Designing a minibinder against a DUF2190 family protein

A phenylalanine in a surface loop, next to a tyrosine and a valine on nearby strands, gives this site a hydrophobic patch. The target is a DUF2190 family protein from Alphaproteobacteria, possibly just one domain of it, and the binder is a helical protein of 64 residues. All structures here are computed, and each mutation's effect on binding comes from calculation, not experiment.

Target sequence: MKTYVQPGERITVTAAAAASAGDGVLIGNLFGVAFGDAEIGDSLTLATTGVYTMPKVSTDAFTVGAVAFWDDSNGVVTTDDDTGSNARIGLAVTAAGNPSASVNVRLDG

Starting binder: SNLAVKAARAKSLLQAIAPFGSPEVRARAERLIRLVEQNEGDEKVLDRLNAEAKRIVREHFPDQ

Here is the predicted structure of the unmutated complex.
């Protein structure tokens, strides 16, 4: 099949910034969890689907089904779309109150 | 906090690798997730668990 390449659950990219294993990584609108440490220019594999425990803005409260946005400057999940500047990355699948450190997010993929 | 972020990062890495591993790798990753959850206040243990998670990647996903 000429159009199918791979399942897309893991995507290897060229790292555009330094990353640590387990980081959320955003490149344009592609978001995933880093498999390993990378420097700029390294190959880096991102997990793009599934449910992940993500650090969040401590005072943001999530309910199940709330949209999760990525604050790329701080490397955390937030409820704030920041007038479209924070990319949507998925949905919260557990409640995470104010305050709390993390939220489980199902990535849109 | 720094410890909470460290724990979340370790869990995210293990959650990322588990679906793509052999049954043995998946079981190992799942055990490590439970250990992170049990030791969220212990930086030395979290560092060790993160190092073990990275070892799984090196051993089983060399092209990552």
């Amino acid at each position: 099949m000429k159009t199918y390449v791979q399942p897309g659950e893991r995507i290897t990219v060229t790292a555009a910034a330094a990353a640590s294993a387990g980081d959320g990584v955003l490149i344009g609108n592609l978001f995933g969890v880093a498999f390993g440490d990378a420097e700029i220019g390294d190959s880096l594999t991102l997990a793009t689907t599934g449910v992940y425990t993500m650090p969040k803005v401590s005072t943001d409260a999530f309910t199940v089904g709330a949209v999760a946005f990525w604050d790329d400057s701080n490397g955390v999940v937030t409820t704030d779309d920041d007038t479209g500047s924070n990319a949507r990355i998925g949905l919260a699948v557990t409640a995470a109150g104010n305050p709390s450190a993390s939220v489980n997010v199902r990535l849109d993929g | 906090s720094n410890l909470a972020v460290k724990a979340a990062r370790a869990k995210s890495l293990l959650q990322a690798i588990a679906p793509f591993g052999s049954p043995e790798v998946r079981a190992r990753a799942e055990r490590l997730i439970r250990l992170v959850e049990q030791n969220e206040g212990d930086e030395k243990v979290l560092d060790r668990l993160n190092a073990e998670a990275k070892r799984i990647v090196r051993e089983h996903f060399p092209d990552q």

At the start, the binder's first helix runs along target G22, T53, Y52 and F35, the phenylalanine in question. Its third helix reaches target A21 and D37, and its tail lies by target F35 and T45. Each trial mutates the best design so far and is compared with it.

Trial 1. With R9N, in the first helix, computed binding goes down. Arginine forms a salt bridge with target D23, whereas the shorter, neutral asparagine offers a hydrogen bond, though both rest against target G22. Losing the charge pair may be the cost, but contacts at the binder's tail also shift. R9 stays.

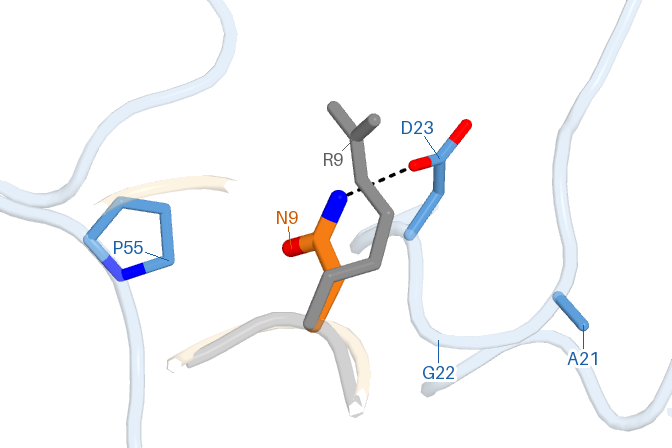
R9N near target G22 and D23, with the old side chain gray, the new one orange and target residues blue. Here and below, any dashes link polar atoms that lie close in one sampled model; only those that persist from model to model count as bonds in the text.

Trial 2. Combining R9N with S12T makes predicted affinity fall sharply. Threonine keeps serine's hydrogen bond to the backbone of target T53 and meets target V33 and Y52, but N9 now only grazes the target, and binder A16 leaves target F35. Since R9N alone costs less, the branched threonine may sit awkwardly in this combination. Neither is kept.

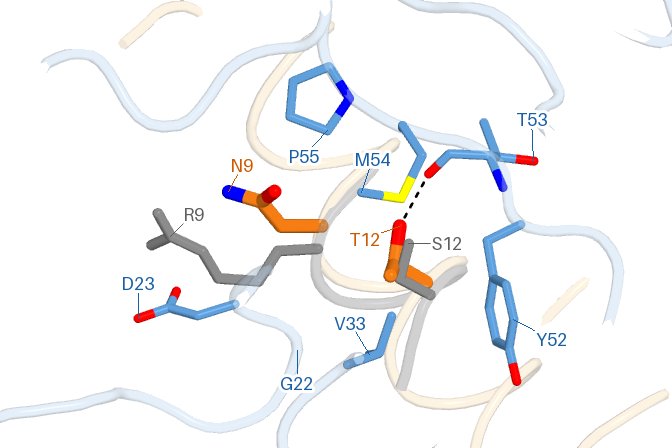
S12T and R9N with target G22, D23, V33, Y52 and T53.

Trial 3. The pair A16M and K54F is strongly disfavored by the calculation, which finds no reliable placement for the binder. Originally A16 lies against target F35 and Y52, while K54, in the third helix, pairs with target D37. Crowding at the first position or the lost charge at the second could be responsible, and both are dropped.

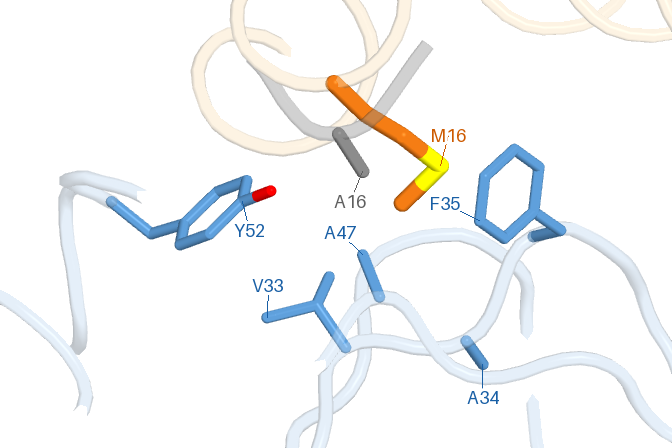
A16M with target V33, F35, A47 and Y52.

Trial 4. V5K together with S12A is computed to be favorable. Where valine only brushes target P55, lysine lies against it and hydrogen-bonds to the backbone of target N74. Alanine gives up serine's bond to target T53 and makes only light contact. The lysine's reach is a plausible source of the gain, though the two are not tested apart. Both carry forward.

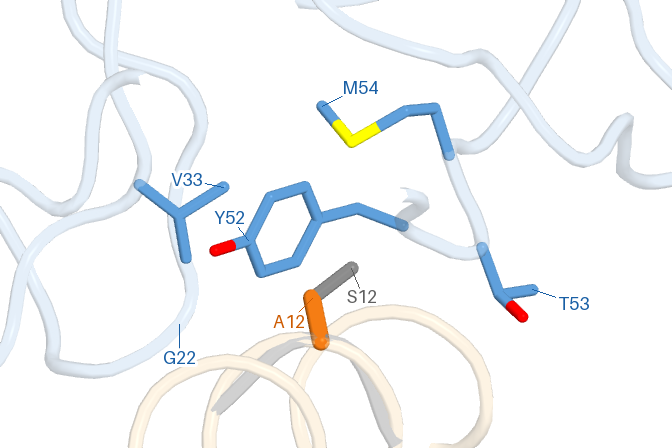
S12A with target G22, V33, Y52 and T53.

Trial 5. Predicted affinity rises with A4Y and A12M. Both alanines make scant contact, whereas tyrosine covers target P55 and A101, and methionine extends to target V33, Y52 and M54. Binder A16 also shifts from target F35 to V33, and binder I17 picks up F35. Burying more nonpolar surface probably explains the gain, and both mutations join the best design so far.

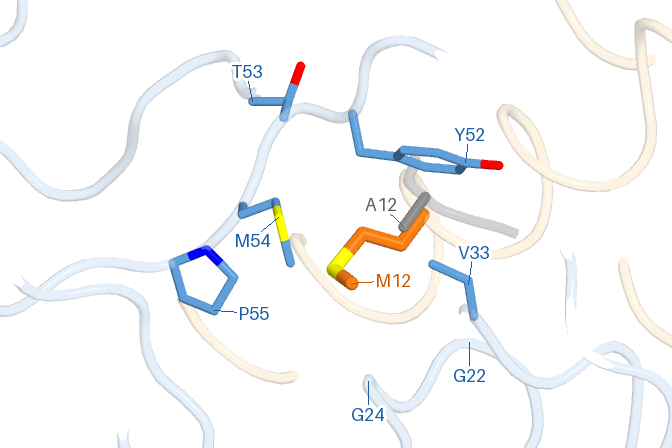
A12M with target V33, Y52, T53 and M54.

Trial 6. A16R with Q64F is predicted to destabilize the complex greatly, and no dependable binding arrangement emerges. Arginine would put a long, charged side chain where alanine meets target V33 and Y52. Phenylalanine, at the binder's last position, cannot make glutamine's side-chain hydrogen bond to target T45. Either could contribute, and both are discarded.

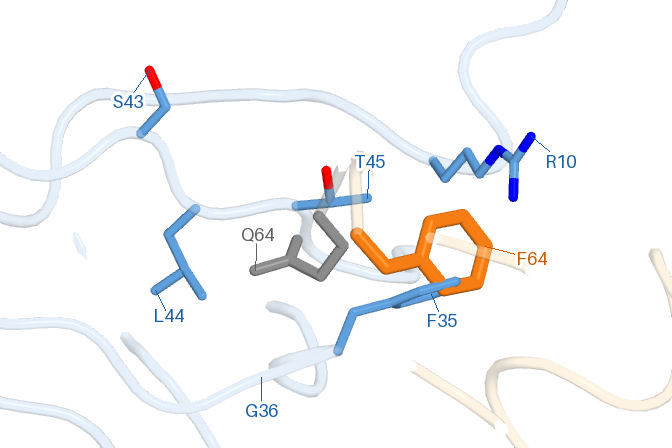
Q64F, laid onto the earlier design's pose, with target F35, L44 and T45.

Trial 7. K11S lowers computed binding. Lysine rests against target T53, but serine makes no lasting contact, and neighboring binder M12 loses target Y52. Lysine has no salt bridge here, so its value probably lies in the long hydrocarbon part of its side chain. K11 remains.

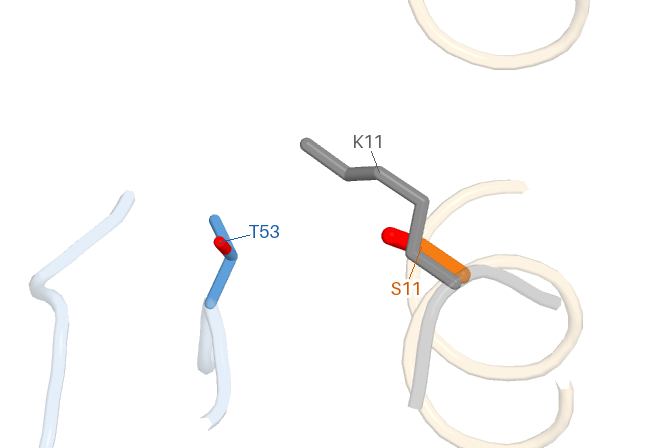
K11S beside target T53.

Trial 8. The calculation strongly disfavors A16L. Leucine adds target F35 and A47 to alanine's contacts with V33 and Y52, but binder I17 and F20 both lose target F35, and F20 also loses target R10. The larger side chain seems to wedge the helix away, so one residue's extra contacts come at its neighbors' expense. Alanine is retained.

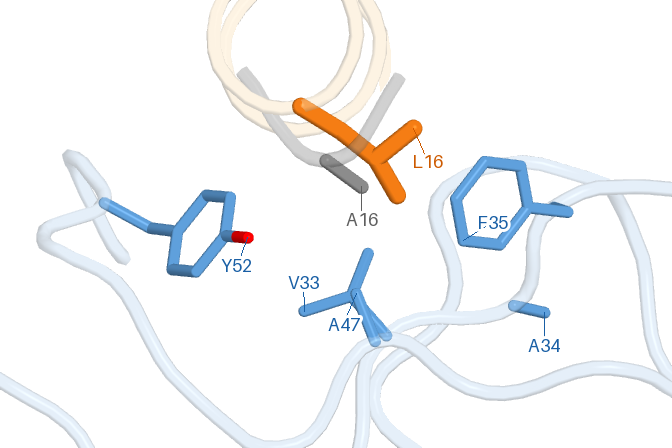
A16L with target V33, F35, A47 and Y52.

Trial 9. N50Y, in the third helix, is predicted to stabilize the complex. Asparagine has no persistent contact, while tyrosine reaches target A21, lying against it and hydrogen-bonding to its backbone. Binder R9 loses target A21 and its salt bridge to target D23, a trade the new anchor apparently outweighs. Y50 carries forward.

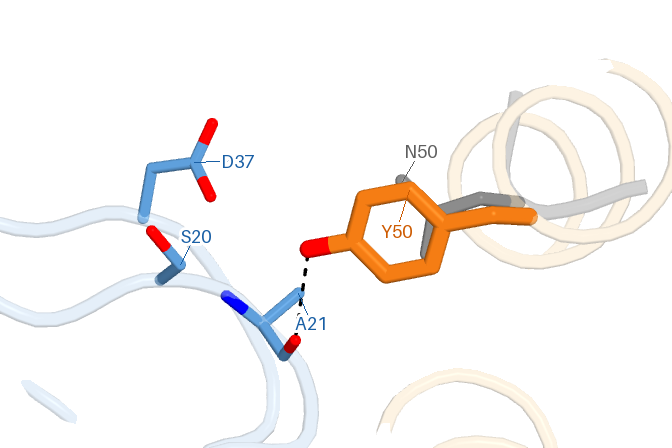
N50Y with target S20, A21 and D37.

Trial 10. A16L is tried with Y50 in place, and computed binding goes down steeply. Leucine makes the same contacts as in trial 8. This time binder L13 and I17 lose target F35, although binder V57 gains it. The repeated disturbance suggests that this spot has little room beyond a methyl group, and A16 stays.

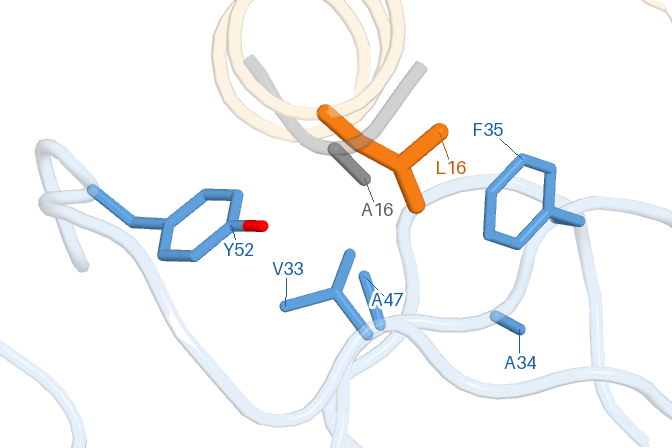
A16L in the Y50 design, with target V33, F35, A47 and Y52.

Trial 11. Q15H plus Q64S is computed to be unfavorable. Histidine still touches target Y52 but loses glutamine's hydrogen bonds to the backbone and side chain of target T53. In the tail, serine keeps target F35 but gives up G36 and T45. Both ends of the trade lose polar contacts, so the cost cannot be assigned to one. The glutamines stay.

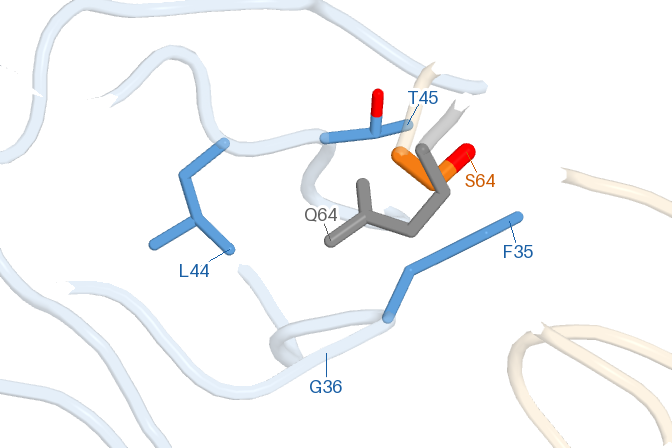
Q64S with target F35, G36 and T45.

Trial 12. Under M12Q and L13M, predicted affinity falls a long way. Glutamine hydrogen-bonds to the backbone of target G22 and still touches M54, but leaves target V33 and Y52. At binder position 13, methionine keeps target A21 and exchanges F35 for G22. Together they uncover much of the hydrophobic patch, which a new hydrogen bond seemingly cannot repay. Neither is adopted.

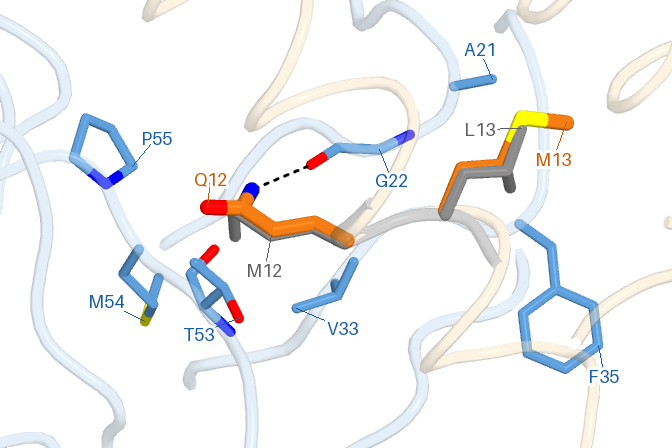
M12Q and L13M with target A21, G22, V33, F35 and M54.

Trial 13. K54E with Q64I brings computed binding down. Glutamate replaces the salt bridge to target D37 with two negative charges close together. Isoleucine still touches target F35 and T45 but cannot make glutamine's side-chain hydrogen bond. Repulsion is a likely contributor, though it is not isolated, and the return of binder R9's salt bridge does not compensate. Both are set aside.

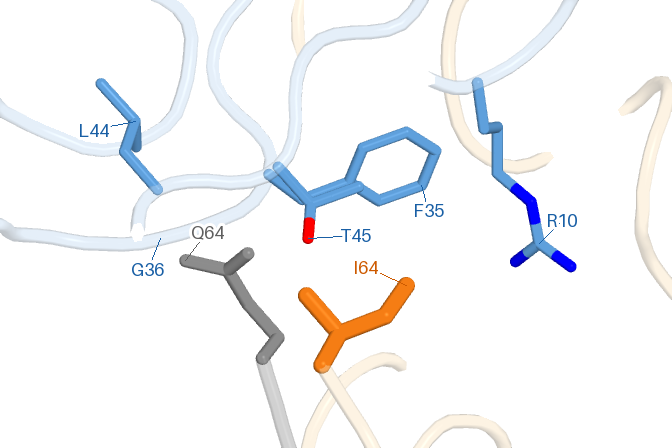
Q64I with target F35, G36 and T45.

Trial 14. F20Y and Q64D leave predicted affinity about the same. Tyrosine, in the first helix, keeps target E9 and R10 but loses F35. Aspartate preserves the hydrogen bond to target T45 and adds a salt bridge with target R10. These effects may cancel, or each may be small. The best design so far is unchanged.

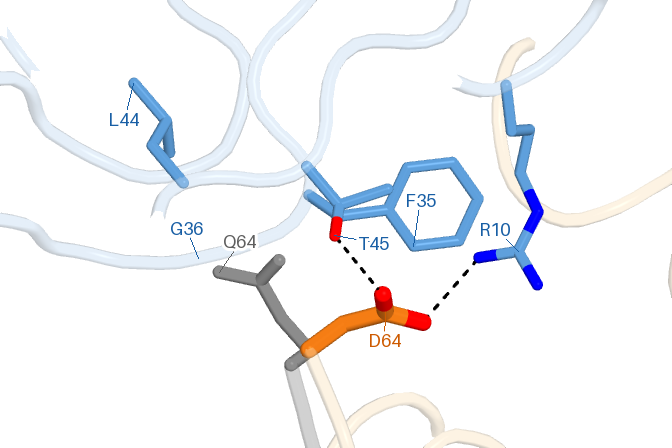
Q64D with target R10, F35 and T45.

Trial 15. L35E, in the binder's second helix, is computed to be roughly neutral. Neither leucine nor glutamate holds a contact with the target, which fits that result. Binder R9 regains its salt bridge to target D23 without evident benefit, suggesting that this pair matters little in the present design. L35 stays.

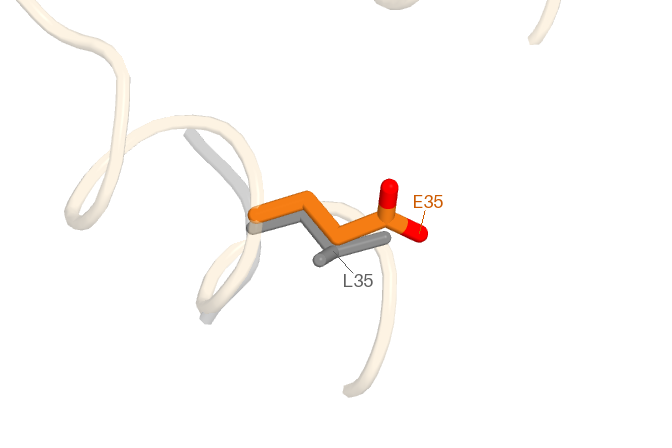
L35E, with no target residue close enough to be drawn.

Trial 16. Y4A with M12S is disfavored by the calculation. These restore the starting residues: alanine loses target P55 and only skims A101, while serine trades target V33, Y52 and M54 for G22 and the backbone hydrogen bond to T53. As in trial 5, broad nonpolar contact appears to be worth more, though the two positions again change together. Y4 and M12 remain.

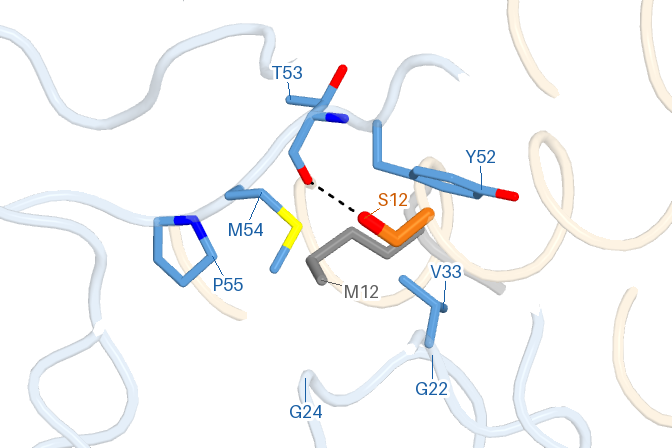
M12S with target G22, V33, Y52, T53 and M54.

The best design overall is the one from trial 9, carrying A4Y, V5K, S12M and N50Y. Its predicted binding is far better than that of the start, and its interface is modelled with confidence.

Final binder: SNLYKKAARAKMLLQAIAPFGSPEVRARAERLIRLVEQNEGDEKVLDRLYAEAKRIVREHFPDQ

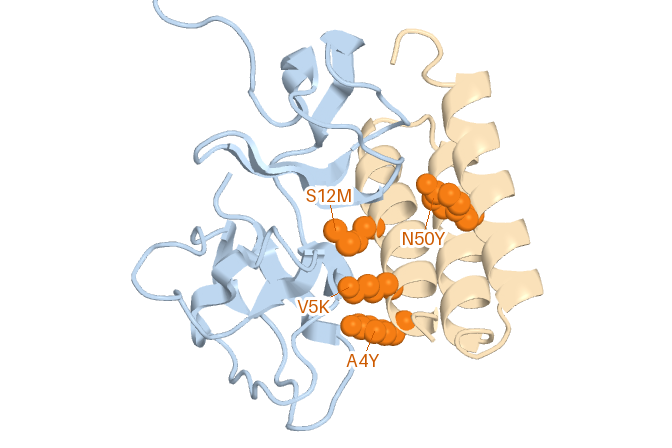
The final complex, with the target pale blue, the binder pale orange and side chains that differ from the start as orange spheres.

The predictions favor a binder that covers the target's hydrophobic patch closely with its first helix. Methionine at binder position 12 reaches target V33, Y52 and M54, while binder L13, I17 and F20 surround target F35. Alanine is favored at position 16, where every design with a larger residue is computed to bind far more weakly, although only leucine is tested alone.

Around this core, the calculations favor side chains long enough to reach the edges: Y4 on target P55, K5 to the backbone of target N74, K11 against target T53 and Y50 at target A21. They also support keeping R9 over asparagine and, on evidence from paired mutations, Q15 for its hydrogen bonds to target T53, K54 opposite target D37, and a residue at position 64 that can hydrogen-bond to target T45. The changes they suggest avoiding are bulk at binder position 16, polar replacements for M12, a short side chain at 11 and a negative charge facing target D37.